# Nanobody design against thymidylate kinase

The target was thymidylate kinase from Candidatus Aerophobetes, an enzyme that phosphorylates dTMP to dTDP. The binder was a 115-residue nanobody (VHH), numbered sequentially here rather than by an antibody scheme. All complexes were computer models, and the binding outcomes drawn from them are predictions, not measurements.

Target sequence: MLFISFEGIDKSGKTTQTSLLAQYLKERGHRVLKTSEPGGTKLGIKAKEILLGPSHPKMSKISELLLYLADRAEHVEKIIKPALAQGKIVISDRFADATLAYQGYGRELKMEWIEELNRIVTQDILPDITFLLDINPSLARQRGEKKDRMEQEGQSFHQRVRQGYLELAKSHPERIKIVPGEEPPQSIHLTIREILSPYLASGEQKKNSPEKARLKRASIEGSEDVI

Starting nanobody: QVQLVESGGALVQPGGSLRLSCAASGFTISNLIARWYRQAPGKEREWVAGMYPKLGETSYEDSVKGRFTISRDDARNTVYLQMNSLKPEDTAVYYCNVYKSRNYWGQGTQVTVSS

Co-folded model of the target and the binder:
Amino acid sequence: MLFISFEGIDKSGKTTQTSLLAQYLKERGHRVLKTSEPGGTKLGIKAKEILLGPSHPKMSKISELLLYLADRAEHVEKIIKPALAQGKIVISDRFADATLAYQGYGRELKMEWIEELNRIVTQDILPDITFLLDINPSLARQRGEKKDRMEQEGQSFHQRVRQGYLELAKSHPERIKIVPGEEPPQSIHLTIREILSPYLASGEQKKNSPEKARLKRASIEGSEDVI
Amino acid sequence: QVQLVESGGALVQPGGSLRLSCAASGFTISNLIARWYRQAPGKEREWVAGMYPKLGETSYEDSVKGRFTISRDDARNTVYLQMNSLKPEDTAVYYCNVYKSRNYWGQGTQVTVSS
């Protein structure tokens, strides 16, 4: 059917916006699965505890990468892929782009490794559209307490992650849409709905189609308007 | 190239009115998200109003609701901000923003509300 992901640094408002969009789509009669990474499965909850908890403050970069990928592999196989096959709209709070941003740009691991491993663990499933909630890391830090290991990383790390997300959006403009995250939540929600509108056009004509969830962006290349 | 040029900023007394214009060139804006932002001295830029043509909706920051109106003239490829009942706290540089695959910004126009 339709696979939507939300991306952005910590405290960028992803949780609020995924909830607002899910509610909106359900009220309009869509079947919606809201999910997140890490922790979208029972196995993933264990991986999330290891990844984000305080027990392993010096976790190696490769261990971190592999645990995120293991979480994703289980999440795709057990949750995302079945939901898409059932014709649901899937909204994921983080997906494959997060590992490129955090482990690639943030931890400075080789992008080629992450790209290849992502293809494997996602089974070549990609979001149809990704909303990047872009916010200055300084503002994000002012929004709340740093509770987990990734949130406790320094400002330079989060600046690299933000820049990494922006580079990904530049490389994939048909899929990744930059949304200014510093607006009030309802304004951000309206921006997201406006951008999503063509994917939902005349909703009854395209209700719950599994084939749309399998569309690859390669066939639309050249239609992007970059002036 | 895409270009946005704001105009209409002026010095005005409290309670007065102004209309800001944002003329676009290099693309048609009629079905694009358009927004106004403002930046007061020493403050961060803040969102003021947005127009969402596919949804048929407009939205406003709480302090300007009922006083400001965003609109568009498709024939002139221009976005407007009608500002009524102006207050000293509305003093700022006002920026136009249009979204087309990415955000585009104008250079800004100064609005000063002072007696």
């Amino acid at each position: 059917m339709l696979f939507i992901s939300f991306e952005g640094i910590d405290k960028s408002g992803k949780t609020t916006q995924t909830s607002l969009l899910a509610q909106y789509l359900k009220e309009r009669g869509h079947r919606v699965l809201k999910t997140s990474e890490p922790g979208g499965t029972k196995l993933g909850i264990k991986a999330k505890e290891i990844l984000l908890g305080p027990s392993h403050p010096k976790m190696s970069k490769i261990s971190e990468l592999l645990l995120y990928l293991a979480d994703r592999a289980e999440h795709v196989e057990k949750i995302i892929k079945p939901a898409l096959a059932q014709g649901k709209i899937v909204i994921s709070d983080r997906f494959a782009d997060a590992t490129l941003a955090y482990q690639g740009y943030g931890r400075e691991l080789k992008m080629e490794w992450i790209e290849e491993l992502n293809r494997i663990v996602t089974q070549d499933i990609l979001p149809d559209i990704t909303f990047l909630l872009d916010i200055n890391p300084s503002l994000a830090r002012q929004r709340g307490e740093k509770k987990d290991r990734m949130e406790q990383e320094g400002q330079s790390f989060h600046q690299r992650v933000r820049q990494g997300y922006l580079e990904l959006a530049k490389s994939h403009p048909e899929r990744i849409k930059i949304v200014p995250g510093e607006e009030p939540p309802q304004s951000i929600h309206l921006t997201i709905r406006e951008i999503l509108s063509p994917y939902l056009a005349s909703g009854e004509q395209k209700k719950n189609s599994p084939e749309k969830a399998r569309l690859k962006r390669a066939s639309i290349e050249g239609s992007e308007d970059v002036i | 190239q895409v270009q946005l040029v704001e105009s209409g900023g002026a010095l005005v007394q409290p309670g007065g009115s102004l209309r800001l214009s944002c003329a676009a060139s290099g693309f048609t804006i009629s079905n694009l998200i358009a927004r106004w932002y403002r930046q007061a001295p020493g403050k961060e830029r803040e969102w003021v109003a947005g127009m969402y043509p596919k949804l048929g909706e407009t939205s406003y920051e709480d302090s300007v609701k009922g006083r400001f109106t965003i609109s568009r003239d498709d024939a002139r490829n221009t976005v407007y901000l009608q500002m009524n009942s102006l207050k000293p706290e509305d003093t700022a540089v006002y920026y136009c923003n249009v979204y087309k695959s990415r955000n585009y910004w104008g250079q800004g126009t100064q609005v000063t509300v002072s007696s």

The site centered on a target helix running through Ser187, Leu190, Thr191, Arg193, Glu194 and Ile195 to Pro198, together with the preceding loop. The binder's Ile33 (CDR1), Tyr52, Lys54 and Leu55 (CDR2) surrounded target Glu194, while its Tyr99 (CDR3) rested on Ile195. Binder Glu57 formed a salt bridge with target Arg193, and binder Arg35, Tyr37 and Trp47 met Glu183 in the loop.

Each design was made from, and compared with, the best one so far, called the parent sequence.

## I33L

I33L, in CDR1, was expected to enhance affinity and became the parent sequence. Like isoleucine, leucine packed against target Thr191 and Glu194. Elsewhere, binder Lys54 gained a salt bridge to Glu194, and binder Asn103 a hydrogen bond to the backbone of target Ile178. Moving the side chain's branch outward may have let the neighboring loops settle better.

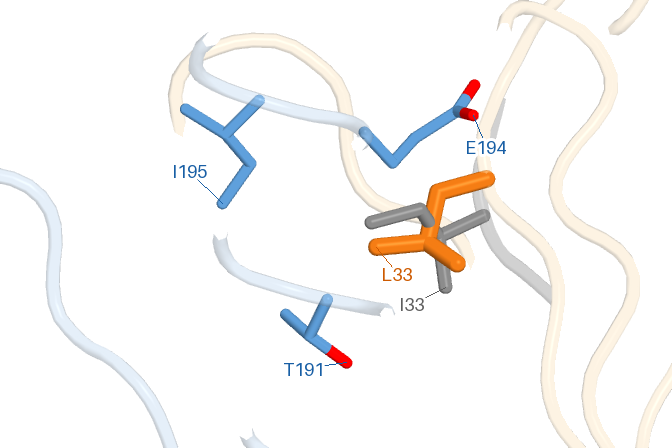
I33L beside target Thr191, Glu194 and Ile195, with the old side chain gray, the new one orange and target residues blue. Dashes in these pictures mark polar contacts in a single prediction; the discussion ignores those that don't recur across predictions.

## Y99G

With Y99G in CDR3, the modelled interaction got much weaker. The tyrosine had covered target Ile195, and without it the nanobody could not be placed reliably. Glycine offers no side chain to bury and probably also loosened the loop.

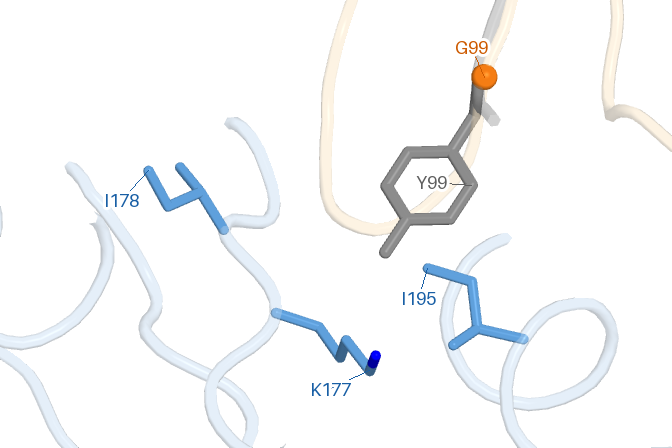
Y99G laid onto the parent's pose, near target Lys177, Ile178 and Ile195.

## P53K

P53K was expected to reduce affinity sharply. This CDR2 proline had lain against target Glu194, and the lysine variant found no dependable binding orientation. Although lysine complements glutamate in charge, proline's rigidity may have mattered more for shaping the loop.

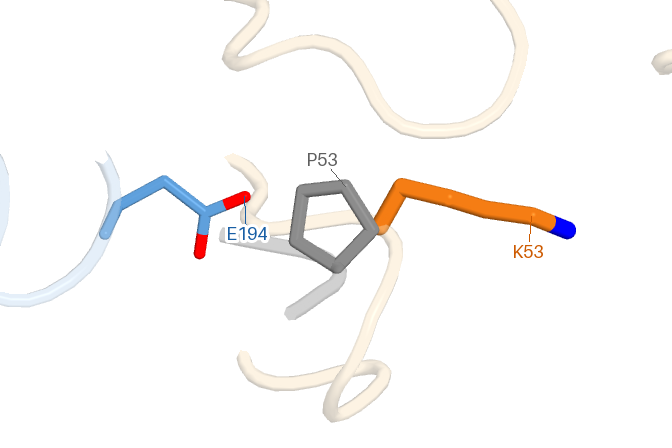
P53K laid onto the parent's pose, beside target Glu194.

## S59V

The modelled interaction got weaker with S59V in CDR2. Serine had only grazed target Leu190, whereas valine packed against it, and binder Leu33 lost contact with target Thr191. The added hydrophobic contact brought no net benefit, and the contacts do not clearly explain the decline.

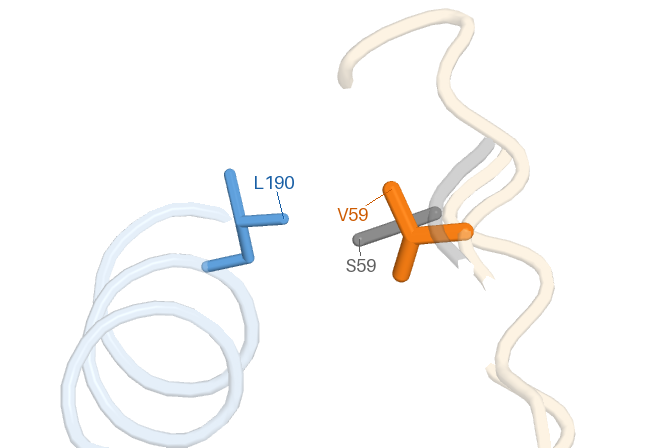
S59V beside target Leu190.

## L33D

L33D in CDR1 greatly reduced the expected affinity. Leucine's packing on target Thr191 and Glu194 gave way to an uncertain complex. Aspartate likely suffered from both lost nonpolar surface and repulsion by Glu194.

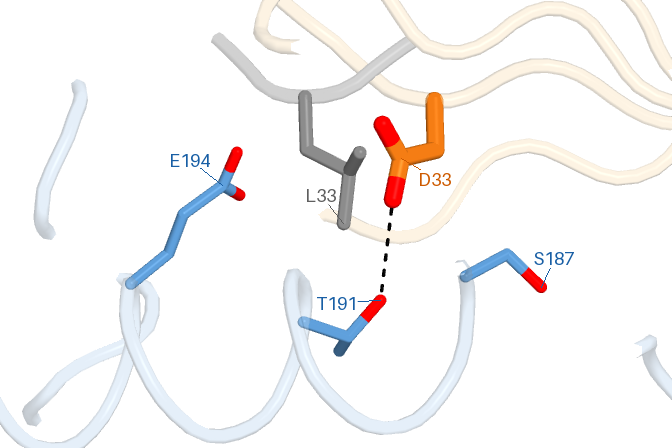
L33D near target Ser187, Thr191 and Glu194.

## Y52Q

Y52Q made the modelled interaction far weaker. The CDR2 tyrosine had spanned target Leu190, Thr191 and Glu194, but the variant had no well-defined placement. Flexible, polar glutamine presumably could not replace a broad ring lying along the helix.

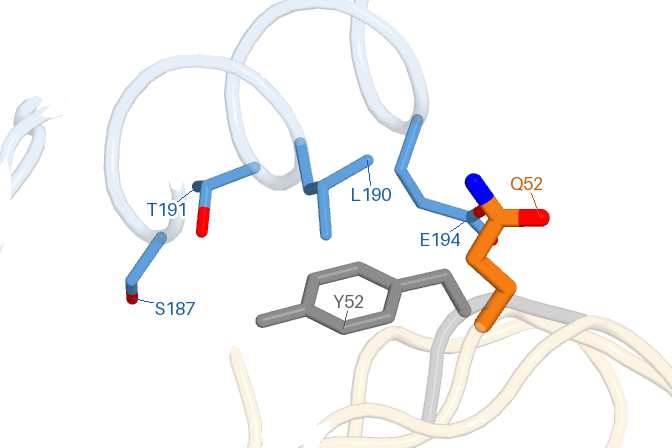
Y52Q laid onto the parent's pose, with target Ser187, Leu190, Thr191 and Glu194.

## K54R+S101L

Together, K54R in CDR2 and S101L in CDR3 were expected to enhance affinity, and both entered the parent sequence. Arginine retained the backbone hydrogen bond with target Glu194 and the packing on Glu194, Ser197 and Pro198, but not lysine's salt bridge. Where Ser101 had brushed target Pro173, leucine reached Val226 in the target's tail. The nanobody also shifted, separating its Leu33 from target Thr191. The gain could not be assigned to either mutation alone.

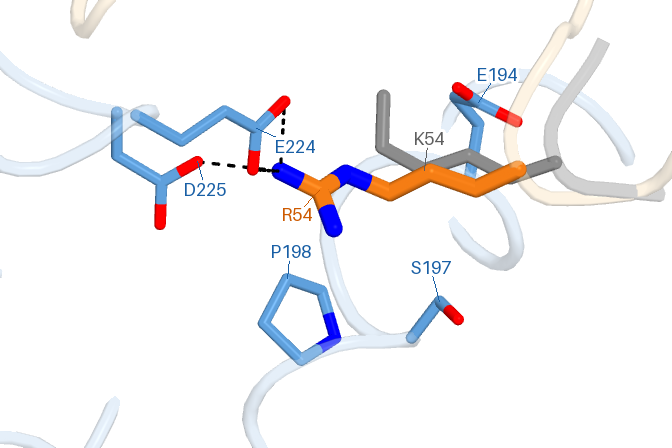
K54R with target Glu194, Ser197, Pro198, Glu224 and Asp225.

## S59R+Y99D

A large loss of affinity was predicted for S59R+Y99D, in CDR2 and CDR3. Arg59 packed on target Leu190, which serine had scarcely reached, while Asp99 gave up most of tyrosine's contact with Ile195. The binder moved: its Leu33 and Arg102 gained packing on target Thr191 and Ile178, respectively, but its Glu57 salt bridge and Asn103 hydrogen bond broke. Aspartate is a poor partner for isoleucine, though either mutation could have contributed.

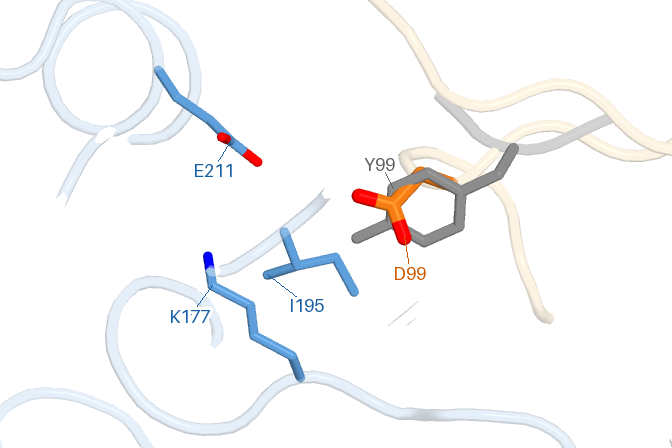
Y99D near target Lys177, Ile195 and Glu211.

## Y52F

Y52F in CDR2 was expected to reduce affinity severely. The nanobody repositioned, and phenylalanine made no consistent target contact where tyrosine had covered Leu190, Thr191 and Glu194. Since only a hydroxyl was removed, a ring alone seemed insufficient. That hydroxyl may help orient the residue: Tyr52 had hydrogen-bonded to target Ser187 in the starting model, though not evidently in this parent.

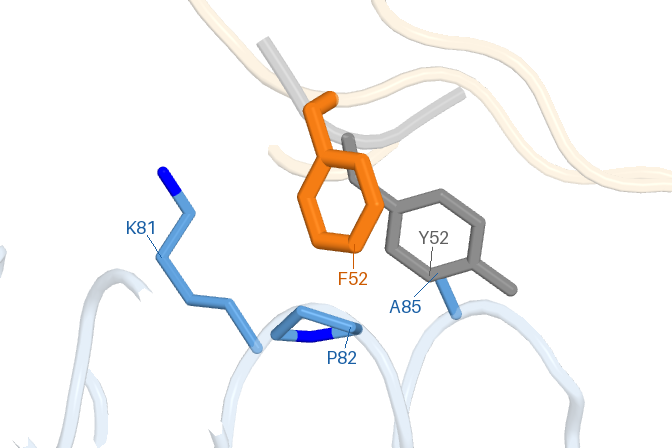
Y52F with the parent laid onto the new pose, near target Lys81, Pro82 and Ala85.

## L55F

The modelled interaction became much weaker with L55F in CDR2. Phenylalanine still touched target Arg193 and Glu194, but lost leucine's packing on Leu190 and its backbone hydrogen bond with Glu194. As the binder shifted, its Glu57 parted from target Arg193, and its Tyr37 packed on Pro180 instead of Glu183. Binder Arg54 gained a salt bridge to Glu194 and Leu33 regained Thr191, without compensating. The ring was probably too bulky for leucine's place.

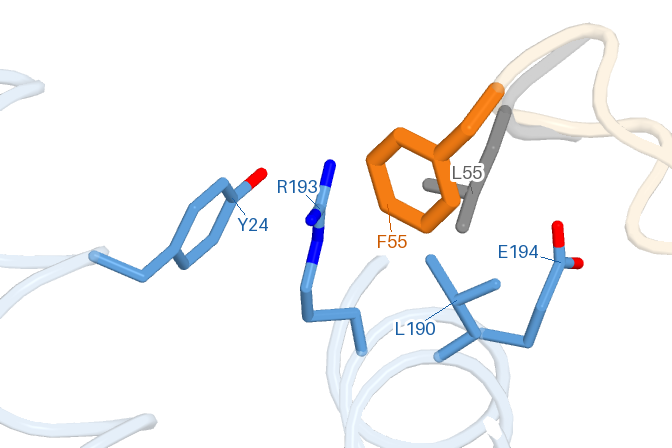
L55F among target Tyr24, Leu190, Arg193 and Glu194.

## L33N

For L33N in CDR1, expected affinity fell steeply. Leucine had packed on target Glu194 in this parent, whereas asparagine left the binding orientation unresolved. Because asparagine is neutral, this result and L33D together suggested a need for nonpolar packing, beyond simply avoiding negative charge.

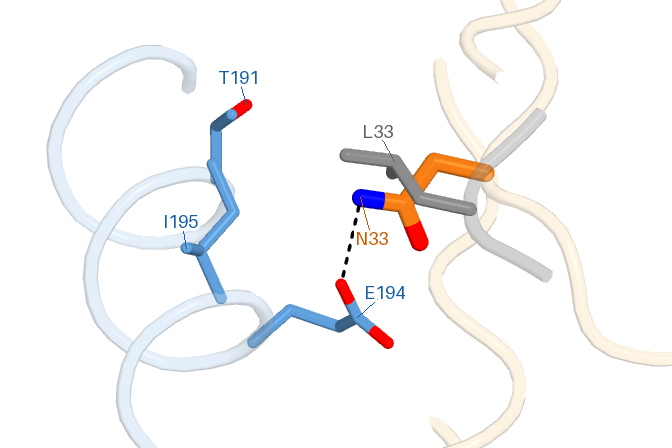
L33N near target Thr191, Glu194 and Ile195.

## Y99F

Y99F in CDR3 made the modelled interaction stronger and was carried into the parent sequence. Phenylalanine kept the contact with target Ile195 and added one with Lys177, while a shift returned binder Leu33 to target Thr191. Unlike position 52, this spot seemed to prefer a ring without a hydroxyl, which would suit isoleucine and the hydrocarbon stem of lysine.

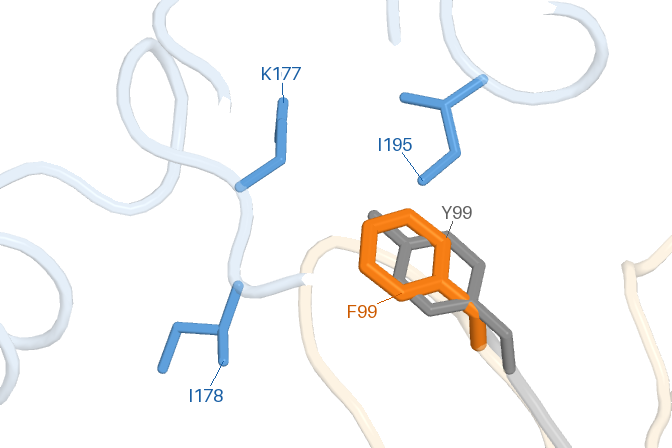
Y99F beside target Lys177, Ile178 and Ile195.

## F27V+N31W

F27V+N31W, both in CDR1, left the expected affinity essentially unchanged and was not kept. Neither residue at position 27 contacted the target consistently, and tryptophan at 31 only skimmed target Glu194, as asparagine had. Both positions appeared peripheral.

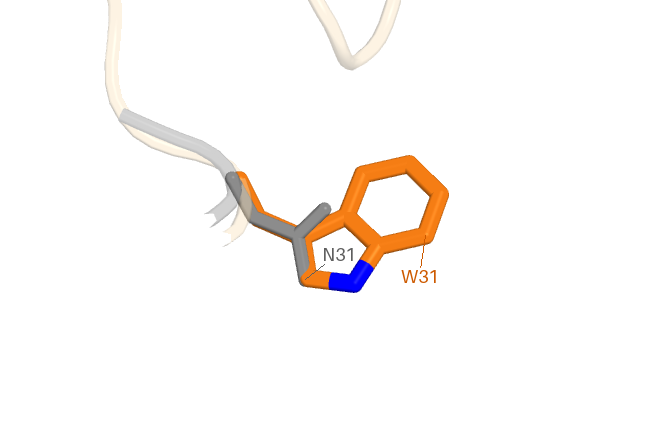
N31W, with no target residue close enough to be drawn.

## R54K+K100G

R54K in CDR2 with K100G in CDR3 was expected to reduce affinity considerably. Lysine preserved arginine's contacts with target Glu194, Ser197 and Pro198 and added a salt bridge to Glu194. Position 100 had no lasting target contact before or after, but binder Leu33 lost its packing on target Ile195. The contacts hardly explain so large a drop. Glycine may have loosened CDR3, or arginine may fit better, but the two effects were not separated.

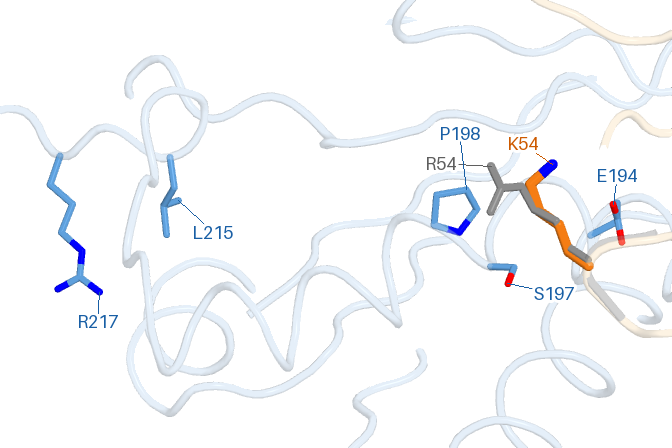
R54K with target Glu194, Ser197, Pro198, Leu215 and Arg217.

## L101Q

The modelled interaction stayed about the same with L101Q in CDR3, so the parent sequence retained leucine. Both residues only brushed target Pro173, Glu174 and Lys177. In this parent, hydrophobicity at position 101 apparently mattered little.

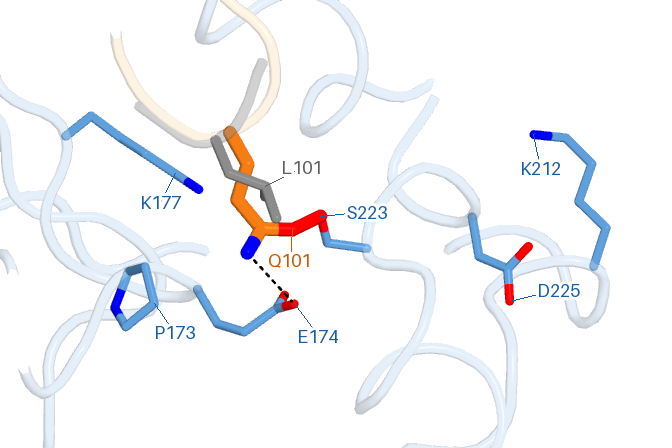
L101Q near target Pro173, Glu174, Lys177, Lys212, Ser223 and Asp225.

## Y52R

Expected affinity dropped heavily with Y52R in CDR2. Without tyrosine against target Leu190, Thr191 and Glu194, no reliable complex emerged. Arginine's charge might have suited Glu194, but like glutamine and phenylalanine it lacks the combined ring and hydroxyl that this position seemed to need.

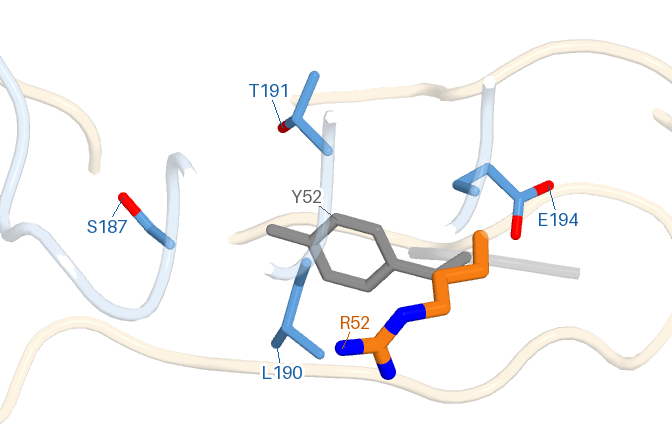
Y52R laid onto the parent's pose, with target Ser187, Leu190, Thr191 and Glu194.

## N31K

N31K in CDR1 had no appreciable effect on expected affinity and was not adopted. Lysine, like asparagine, remained at the fringe of target Glu194, probably too loosely placed for the opposite charges to help.

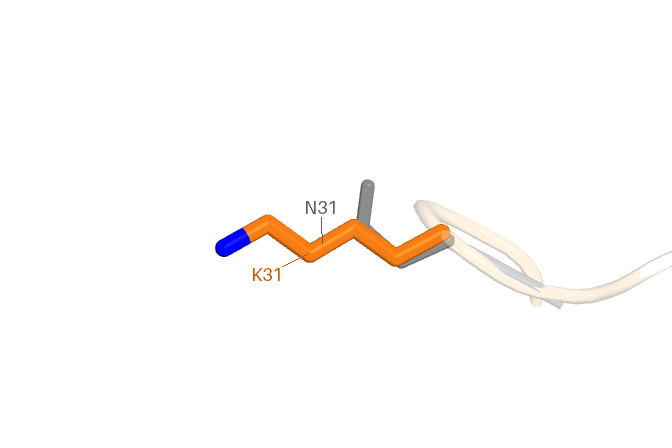
N31K, with no target residue near enough to be shown.

## Final design

The best design carried I33L+K54R+Y99F+S101L. Its modelled interaction was much stronger than that of the starting nanobody, and its interface was predicted with confidence.

Final sequence: QVQLVESGGALVQPGGSLRLSCAASGFTISNLLARWYRQAPGKEREWVAGMYPRLGETSYEDSVKGRFTISRDDARNTVYLQMNSLKPEDTAVYYCNVFKLRNYWGQGTQVTVSS

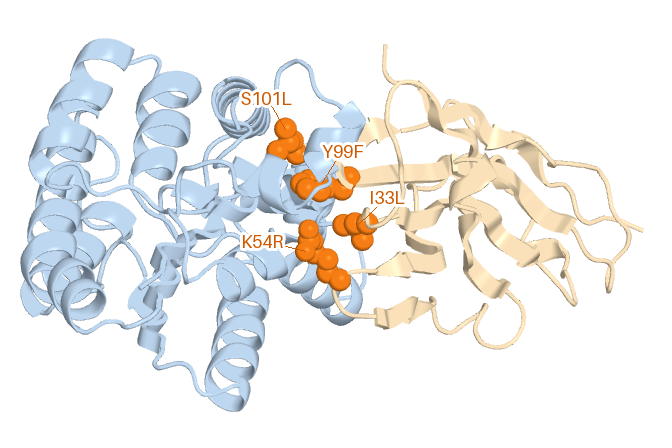
The final complex, with the target pale blue, the binder pale orange and side chains that differ from the start shown as orange spheres.

## What the target wants from a binder

The predictions favored closely fitting side chains along the target helix from Leu190 to Pro198. On the binder, this meant leucine at 33 against Thr191, Glu194 and Ile195, tyrosine at 52 across Leu190, Thr191 and Glu194, and phenylalanine at 99 against Lys177 and Ile195. They also favored keeping binder Pro53 and Leu55, the latter with its backbone hydrogen bond to target Glu194. Arginine at 54 belonged to the best design, although its contribution was never isolated.

Around this core, the final model paired binder Arg35 and Tyr37 with target Glu183, Trp47 with Glu183, Pro184 and Ser187, Glu57 with Arg193, and Asn103 with the Ile178 backbone. Binder Glu44 packed on target Leu139 but lay near the like-charged Glu182. None of these supporting positions was mutated.

The predictions argued against small polar residues at binder position 33, glycine and probably aspartate at 99, any tested replacement of Tyr52, lysine at 53, phenylalanine at 55 and valine at 59. Positions 27, 31 and 101 tolerated the later substitutions without benefit. An extra salt bridge or hydrophobic contact did not reliably raise predicted affinity, so the safer choice was to preserve the fit against the helix.